The target is a HutD family protein from Gluconacetobacter: MRILRSADYRRMKWKNGGGETVEIAVFPAHATLDNFAWRISMATVASDGSFSIFDDCDRTLSILSGKGMTLAGAGGAGVHLTTAGAPYAFPADAATTATLTDGRVTDLNVMSRRTIMSHSMTRMTVDGEASVQTTGGTIALFCHDGRLAATRGGTVVSLAAQDCLIVDDMAGQSLNLSGKASFFTIRFNEIPQ

The starting binder is an antibody Fv, with a heavy and a light chain: VH: EVQLVQSGAEVKKPGSSVKVSCKASGGSIRSSEISWVRQAPGQGLEWMGVIVPLFGLTNYAQKFQGRVTITADESTSTAYMELSSLRSEDTAVYYCARKPPFLRYKLETYWGQGTLVTVSS VL: NFMLTQPHSVSESPGKTVTISCTRSSGDIGWKYVQWYQQRPGSAPTTVIYENDKRASGVPDRFSGSIDSSSNSASLTISGLKTEDEADYYCQSVDLFVKEDVFGGGTKLTVL

Modelled complex:
């Protein structure tokens, strides 16, 4: 298990002043924006603009804070995203623009290279105890609000808002969760070659 | 069983280039992570760069940027490291190191036997 | 960029326990996995620990790895020390920002 604390994130401001990005996790470990298999990032978007194009990638977005945004190009009709909405999946190689509803928006971004890796993201809550099952691959837990405890093999890890837990090799096992939190479960699986 | 076999020792003059090969047995190198690491006499391990053919990934340590080229030939399961503009301080044992193909469950590194490169006038 | 700092040498008697430290100078030691390699004189390195605490194939149970977040360090522990354990030991991790592997300076283990 790897624990990534929000206090330690390196925030990278955009050259145009329109926002900032945090790279939370990437695979393979040496990967850049051009050659990752999967990537988890968080962005704060301060102005309207276009998404960068990532060839051969699928993207899923979730709004963490702010009044939301409307996407154009990612489904034709304009998609409105808010903190209450489900994670929204769309092709990262389709031209897409964002219009902010009112002020800054912080989002959680998950991308995977379509021909190599698949991903899914699900919004979850816990009040008490729960478990997360896996059929293999990598699972990430991103705490959105509240406090989430995860237990594996007698080891307990506590996540505050924006902390992330990465767990590899969960084939046929479960991760015990407790606390009072809203969080995201992100699953990565290899595409058979 | 994973086995890495490197090319034999070489003696080079300053200003020349060397190309070291690393042949992998026990499967394709396409999804493998192949690193190159050197060790000067009496010194520690120094990372030079990495290739992962499946992701189109090649990355070099900044110290070697512009002098090192790492490539892979998937048809022969062989990786190569070429170092140009050789200097006497490039005298070292050069190792290839392989992590297993694209498997999250076992990231154990396997090392080649090493290739001594001696740079002398 | 960060450094991994190891003691230059450690020594202990056969049958005892030794711990080799690997301290990360900046950033969290838990951000990326730590590996440990053993190198006997004149030989190539071999992996003893990968993914912080997993033993490589054929490595005895007396070898163990751990992470200590409070000291921002990794540790290799060898219990029941044997003369064949005499070697150089290197820790290794990845720099998240420059995307380079970082090795510790190495620790010479002497078994007296």
């Amino acid at each position: 298990m790897r624990i990534l604390r929000s206090a330690d994130y390196r925030r990278m401001k955009w050259k145009n002043g329109g926002g900032e990005t945090v790279e939370i996790a990437v695979f393979p470990a040496h990967a850049t924006l051009d050659n990752f298999a999967w990537r988890i990032s968080m962005a704060t978007v301060a102005s309207d603009g276009s998404f960068s194009i990532f060839d051969d990638c699928d993207r899923t977005l979730s709004i963490l804070s702010g009044k939301g945004m409307t996407l154009a190009g990612a489904g034709g009709a304009g998609v409105h995203l808010t903190t209450a909405g489900a994670p929204y999946a769309f092709p990262a190689d389709a031209a897409t623009t964002a219009t902010l509803t009112d002020g800054r928006v912080t989002d959680l971004n998950v991308m995977s290279r379509r021909t190599i890796m698949s991903h899914s993201m699900t919004r979850m809550t816990v009040d008490g105890e729960a478990s997360v099952q896996t059929t293999g691959g990598t699972i990430a837990l991103f705490c959105h609000d509240g406090r989430l405890a995860a237990t594996r093999g007698g080891t307990v890890v506590s996540l505050a808002a924006q902390d992330c837990l990465i767990v590899d090799d969960m084939a046929g096992q479960s991760l015990n969760l407790s606390g009072k939190a809203s969080f995201f479960t992100i699953r990565f699986n290899e595409i058979p070659q | 069983e994973v086995q890495l076999v490197q090319s034999g020792a070489e003696v080079k003059k300053p200003g020349s280039s060397v190309k070291v090969s690393c042949k992998a047995s026990g499967g394709s190198i396409r999804s493998s992570e192949i690193s190159w690491v050197r060790q000067a006499p009496g010194q520690g391990l120094e990372w030079m760069g990495v290739i992962v053919p499946l992701f189109g990934l090649t990355n070099y340590a900044q110290k070697f940027q512009g002098r090192v080229t790492i490539t892979a030939d998937e048809s022969t399961s062989t990786a190569y490291m070429e170092l140009s503009s050789l200097r006497s301080e490039d005298t070292a044992v050069y190792y290839c190191a392989r992590k297993p193909p694209f498997l999250r469950y076992k990231l154990e590194t396997y090392w080649g036997q090493g290739t001594l490169v001696t740079v002398s006038s | 960029n960060f450094m991994l700092t190891q003691p230059h040498s450690v020594s202990e008697s056969p049958g005892k326990t030794v711990t080799i430290s690997c301290t990360r100078s900046s950033g969290d030691i838990g951000w990326k996995y730590v590996q440990w390699y053993q190198q006997r004189p004149g030989s190539a390195p071999t992996t003893v620990i990968y993914e912080n605490d997993k033993r490589a194939s054929g490595v005895p149970d007396r070898f163990s790895g751990s992470i200590d977040s409070s000291s921002n360090s990794a540790s290799l522990t060898i219990s029941g020390l044997k003369t064949e354990d005499e070697a150089d030991y290197y820790c290794q991790s990845v720099d998240l920002f420059v995307k380079e592997d970082v090795f510790g300076g190495g620790t010479k283990l002497t078994v007296l």

The site includes the target's N-terminal segment, its loop around His30, and its residues Ile116, Asp168 and Glu190. Numbering runs sequentially along each chain, not by an antibody scheme. All structures and outcomes here are computed, not measured. Each variant is built on and compared with the template, the best design so far.

Would you keep or drop a variant with leucine in place of light Asp101?

Prediction: Drop it; binding suffers badly. This CDR-L3 aspartate hydrogen-bonds to target His30, which a leucine side chain cannot do. Losing that bond is a plausible cause, but the variant's modelled complex is too uncertain to show its contacts.

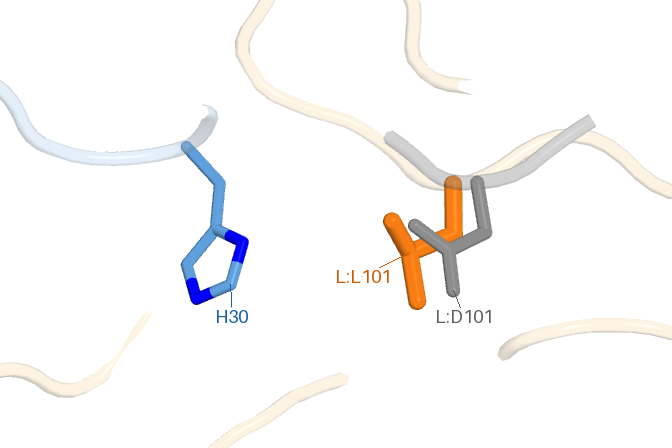
Leucine (new, orange) in place of light Asp101 (old, gray), with target His30 (blue). Dashes in these pictures mark polar contacts in a single prediction; the text goes by what most predictions agree on, which may be fewer bonds.

Does tyrosine in place of light Phe97, together with glutamate in place of light Asp101, compromise binding?

Prediction: Yes, severely. In the template's CDR-L3, Phe97 rests against target Arg10 and Asp101 bonds to target His30. The variant cannot be placed reliably on the target. Glutamate keeps the charge but may be too long for that bond, though this pair alone cannot tell us which mutation is responsible.

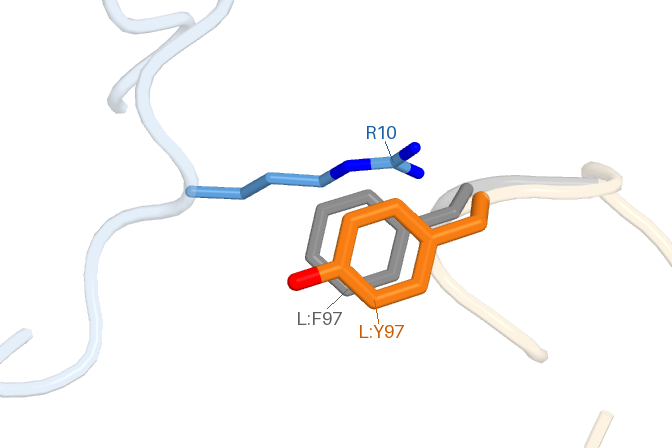
Tyrosine in place of light Phe97, with target Arg10.

What is your call on aspartate in place of heavy Gly56 plus leucine in place of light Asp101: keep, cut, or indifferent?

Prediction: Cut; binding worsens greatly. Heavy Gly56, in CDR-H2, only grazes target Asn35, while the leucine again removes a hydrogen-bond partner for target His30. No dependable complex emerges. Leucine alone does similar damage, so we learn little about the new aspartate.

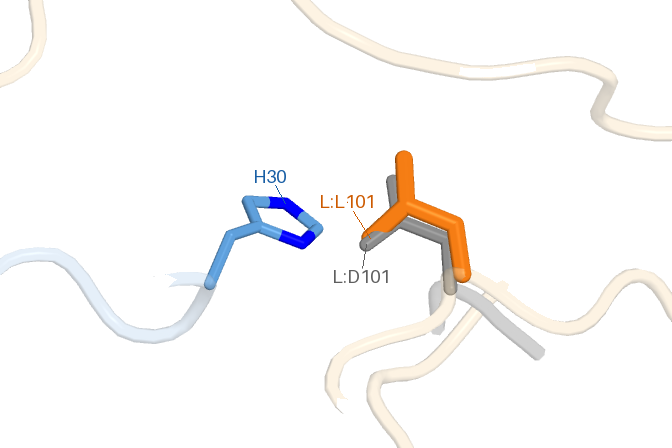
Leucine in place of light Asp101, with target His30.

Is leucine in place of heavy Pro101 enhancing, neutral, or detrimental for affinity?

Prediction: Enhancing, and this variant becomes the template. The CDR-H3 proline has no consistent contact, whereas leucine reaches target Phe27 and Pro28. Covering these nonpolar rings probably supplies the gain. Elsewhere, heavy Phe55 picks up target Asn35, and heavy Leu103 meets target Gly137 and Asp169. Heavy Phe102 leaves target Met117, and light Lys99 loses its hydrogen bond to the backbone of target Ala31.

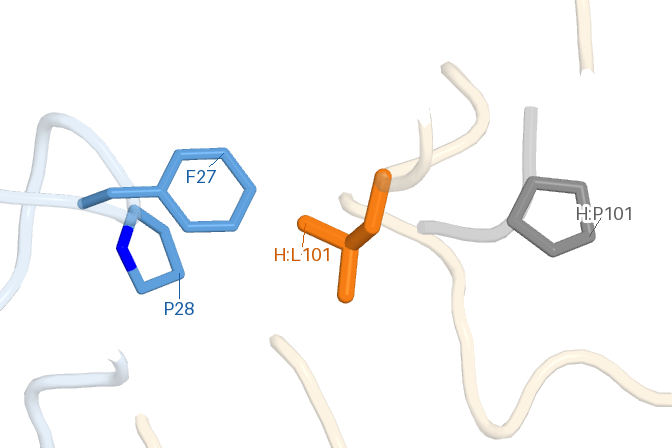
Leucine in place of heavy Pro101, with target Phe27 and Pro28 and the old binder overlaid on the new pose.

With glutamine in place of heavy Lys99, would binding suffer?

Prediction: No, it would hold steady. Neither side chain at this CDR-H3 position makes lasting contact with the target, so the charge seems to matter little. The template keeps lysine.

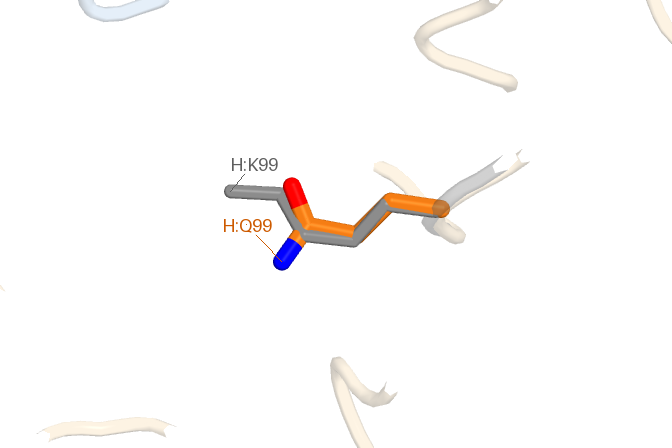
Glutamine in place of heavy Lys99, with no target residue near enough to draw.

Is a variant with proline in place of heavy Leu103 and arginine in place of light Lys99 a stronger or weaker binder than the template?

Prediction: Weaker, so neither mutation is kept. In CDR-H3, proline still touches target Gly137 and Asp168 but loses target Asp169 and a backbone hydrogen bond to target Glu190, consistent with its lack of an amide hydrogen. In CDR-L3, arginine stays against target His30 and bonds to the backbone of target Ala31, but gives up lysine's salt bridge to target Glu23. Either mutation, or both, could be responsible.

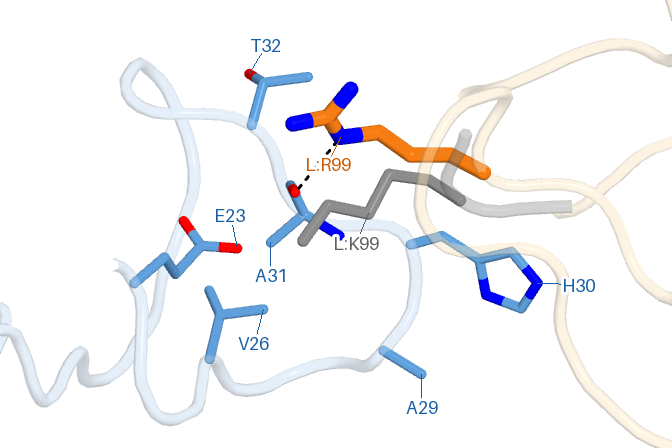
Arginine in place of light Lys99, with target residues including Glu23, His30 and Ala31.

Would you keep or drop serine in place of light Trp31?

Prediction: Keep it; binding improves, and this is the new template. The CDR-L1 tryptophan lies against target Leu4 and Asp8, while serine only skims target Arg2, Ile3 and Leu4. Light Lys99 also regains its bond to target Ala31. The bulky ring may hinder the fit, with a small polar residue letting the light chain settle better.

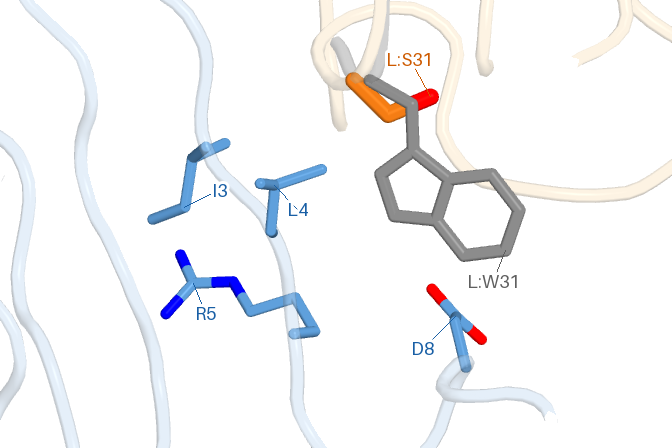
Serine in place of light Trp31, with target Ile3, Leu4, Arg5 and Asp8.

Does tyrosine in place of light Phe97, on its own, compromise binding?

Prediction: No, binding is intact. Both rings lie against target Arg10, and the hydroxyl brings no evident benefit, so phenylalanine stays. This points to glutamate at light position 101 as the likelier problem in the earlier pair, although the template has since changed.

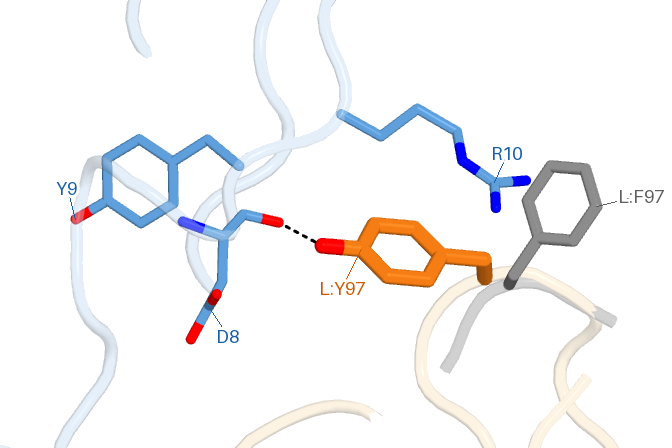
Tyrosine in place of light Phe97, with target Asp8, Tyr9 and Arg10.

Keep, cut, or indifferent: what is your call on tryptophan in place of light Phe97?

Prediction: Indifferent; binding is flat and the template stands. Tryptophan also leans on target Arg10. Aromatic faces pair well with arginine, and all three tested here appear to serve equally.

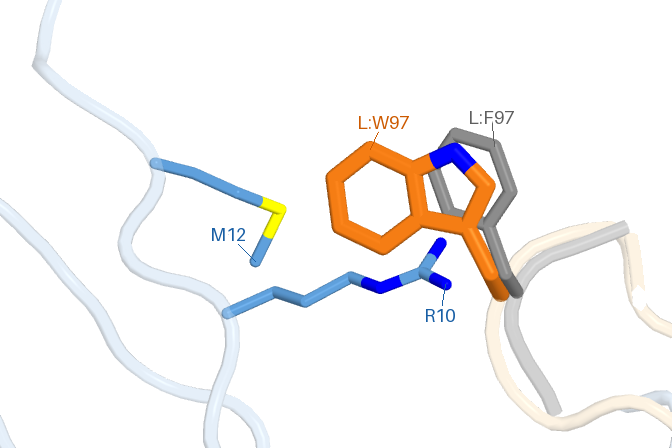
Tryptophan in place of light Phe97, with target Arg10 and Met12.

How would you classify tryptophan in place of heavy Leu101: enhancing, neutral, or detrimental?

Prediction: Strongly detrimental, so leucine stays. Tryptophan retains target Phe27 and Pro28 and adds target Ala37 and Ile116, but heavy Leu103 comes away from target Asp168. The added contacts do not explain the drop. Perhaps proline reaches too little of this patch, leucine fits, and tryptophan crowds CDR-H3.

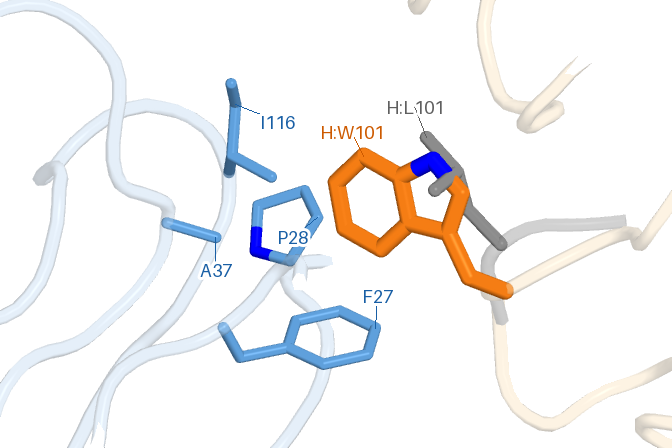
Tryptophan in place of heavy Leu101, with target Phe27, Pro28, Ala37 and Ile116.

If tyrosine were put in place of heavy Arg104, would binding suffer?

Prediction: Yes, it would, and the template keeps arginine. This CDR-H3 residue forms a salt bridge with target Glu190, whereas neutral tyrosine merely brushes target Glu190 and Pro192. Heavy Leu103 gains a backbone bond to that glutamate, but heavy Glu33 loses its bond to target His30 and heavy Phe55 leaves target Asn35. The missing charge pair is the simplest explanation.

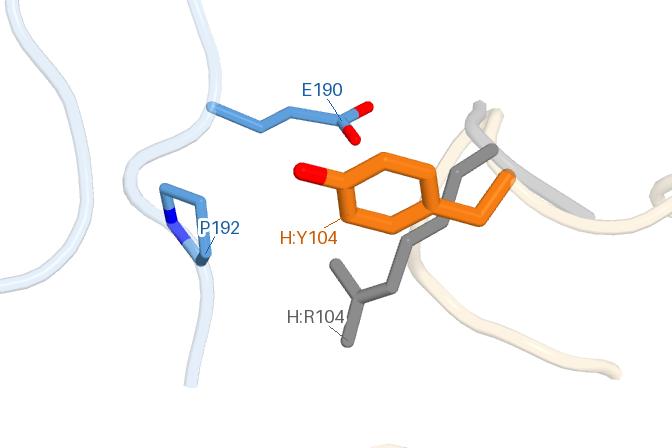
Tyrosine in place of heavy Arg104, with target Glu190 and Pro192.

Does glutamate in place of light Asp28 make a stronger or weaker binder than the template?

Prediction: Neither; it is about on par, and aspartate stays. The longer CDR-L1 side chain reaches target Arg5 but still holds a negative charge near target Asp8, so any repulsion probably remains. Heavy Glu33 loses its bond to target His30 without an evident net cost.

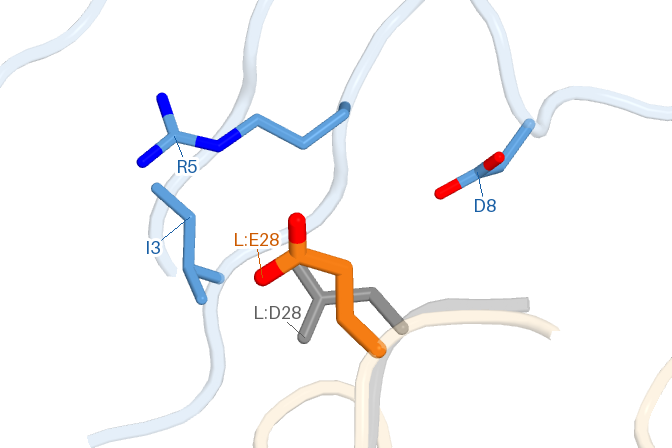
Glutamate in place of light Asp28, with target Ile3, Arg5 and Asp8.

Would you keep or drop a variant with arginine in place of heavy Leu107 and alanine in place of light Lys32?

Prediction: Keep it; binding improves, and both mutations enter the template. Where the CDR-H3 leucine has no regular partner, arginine forms a salt bridge with target Asp168. In CDR-L1, alanine removes a positive charge beside target Arg2, and the backbone of light Ser31 gains a hydrogen bond to that arginine. Both changes make electrostatic sense, but neither is tested alone, so the credit cannot be divided.

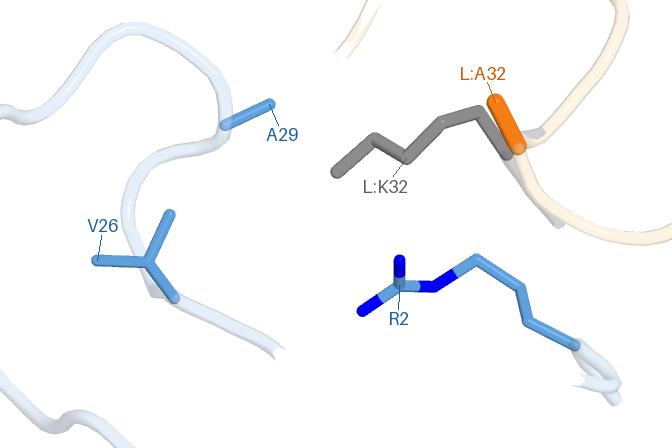
Alanine in place of light Lys32, with target Arg2, Val26 and Ala29.

Does leucine in place of heavy Phe55 compromise binding?

Prediction: No, binding is about the same, and phenylalanine stays. At this CDR-H2 position, leucine preserves contact with target Pro28, Asn35, Ala37 and Ile116 but not target Arg113, while heavy Leu54 picks up target Gln193. The patch seems to accept hydrophobic bulk with or without a ring.

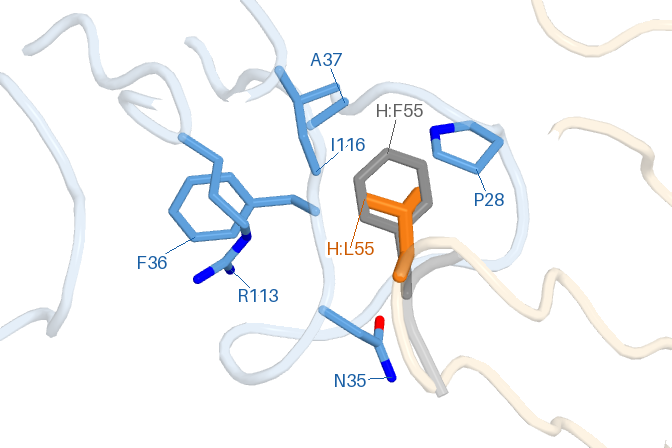
Leucine in place of heavy Phe55, with target residues including Pro28, Asn35, Ala37, Arg113 and Ile116.

What is your call on alanine in place of heavy Gly56: keep, cut, or indifferent?

Prediction: Indifferent; binding does not shift. Both residues only graze target Asn35, so the added methyl group apparently finds little to cover. Glycine stays.

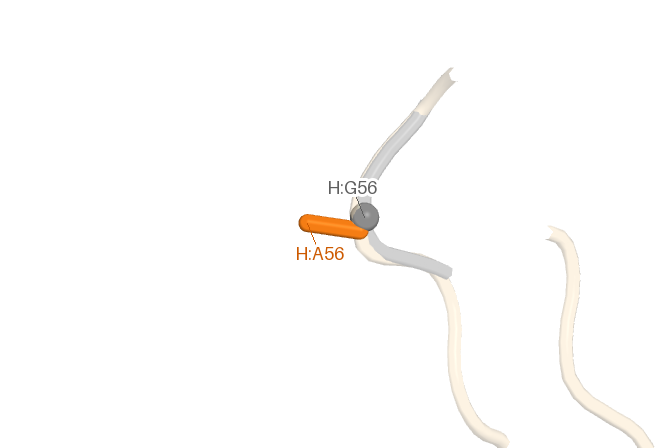
Alanine in place of heavy Gly56, with no target residue near enough to draw.

Is threonine in place of light Gly30 enhancing, neutral, or detrimental for affinity?

Prediction: Neutral, leaving the template unchanged. This CDR-L1 position hydrogen-bonds to target Ile3, backbone to backbone, with either residue. Threonine adds side-chain contact with that isoleucine, apparently too little to matter.

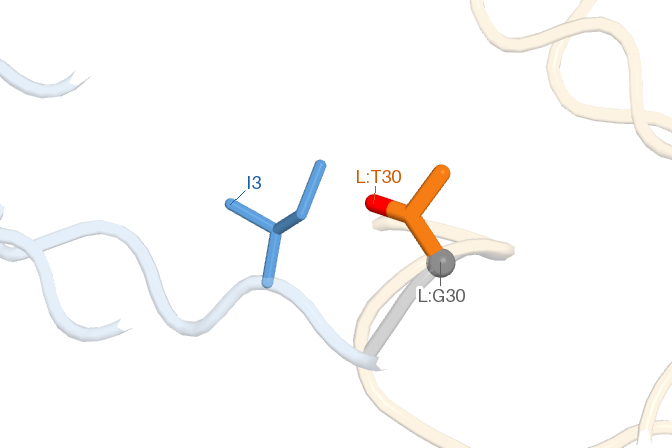
Threonine in place of light Gly30, with target Ile3.

The best design overall carries leucine in place of heavy Pro101, arginine in place of heavy Leu107, serine in place of light Trp31 and alanine in place of light Lys32. It is predicted to bind far better than the starting design, with a confidently modelled interface.

Its sequence is: VH: EVQLVQSGAEVKKPGSSVKVSCKASGGSIRSSEISWVRQAPGQGLEWMGVIVPLFGLTNYAQKFQGRVTITADESTSTAYMELSSLRSEDTAVYYCARKPLFLRYKRETYWGQGTLVTVSS VL: NFMLTQPHSVSESPGKTVTISCTRSSGDIGSAYVQWYQQRPGSAPTTVIYENDKRASGVPDRFSGSIDSSSNSASLTISGLKTEDEADYYCQSVDLFVKEDVFGGGTKLTVL

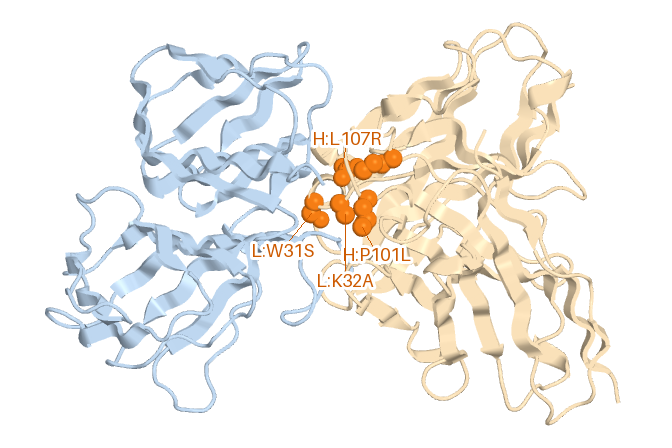
The whole final complex, with the target pale blue, the binder pale orange and side chains that differ from the start as orange spheres.

For this target, the predictions favor a binder that surrounds target His30. Light Asp101 hydrogen-bonds to it, and every variant replacing that aspartate fares far worse. Heavy Trp47, Val50 and Leu57 and light Val94 supply nonpolar packing around the histidine, while light Lys99 touches it and pairs with target Glu23.

Nearby, they favor a medium hydrophobic side chain at heavy position 101, against target Phe27 and Pro28, and accept phenylalanine or leucine at heavy position 55. They favor positive charges facing the target's acids: heavy Arg104 for target Glu190 and, on the evidence of a paired mutation, heavy Arg107 for target Asp168. Along the target's N-terminal segment, they favor small, uncharged residues at light position 31 and probably 32, with the binder's backbone making hydrogen bonds. Any of the three aromatics tested suits light position 97.

The predictions argue against tryptophan at heavy position 101 or light position 31, and against giving up light Asp101 or heavy Arg104. They also disfavor the combination of proline at heavy position 103 and arginine at light position 99. Side chains matched in size and charge do better in these models than those that simply touch more of the target.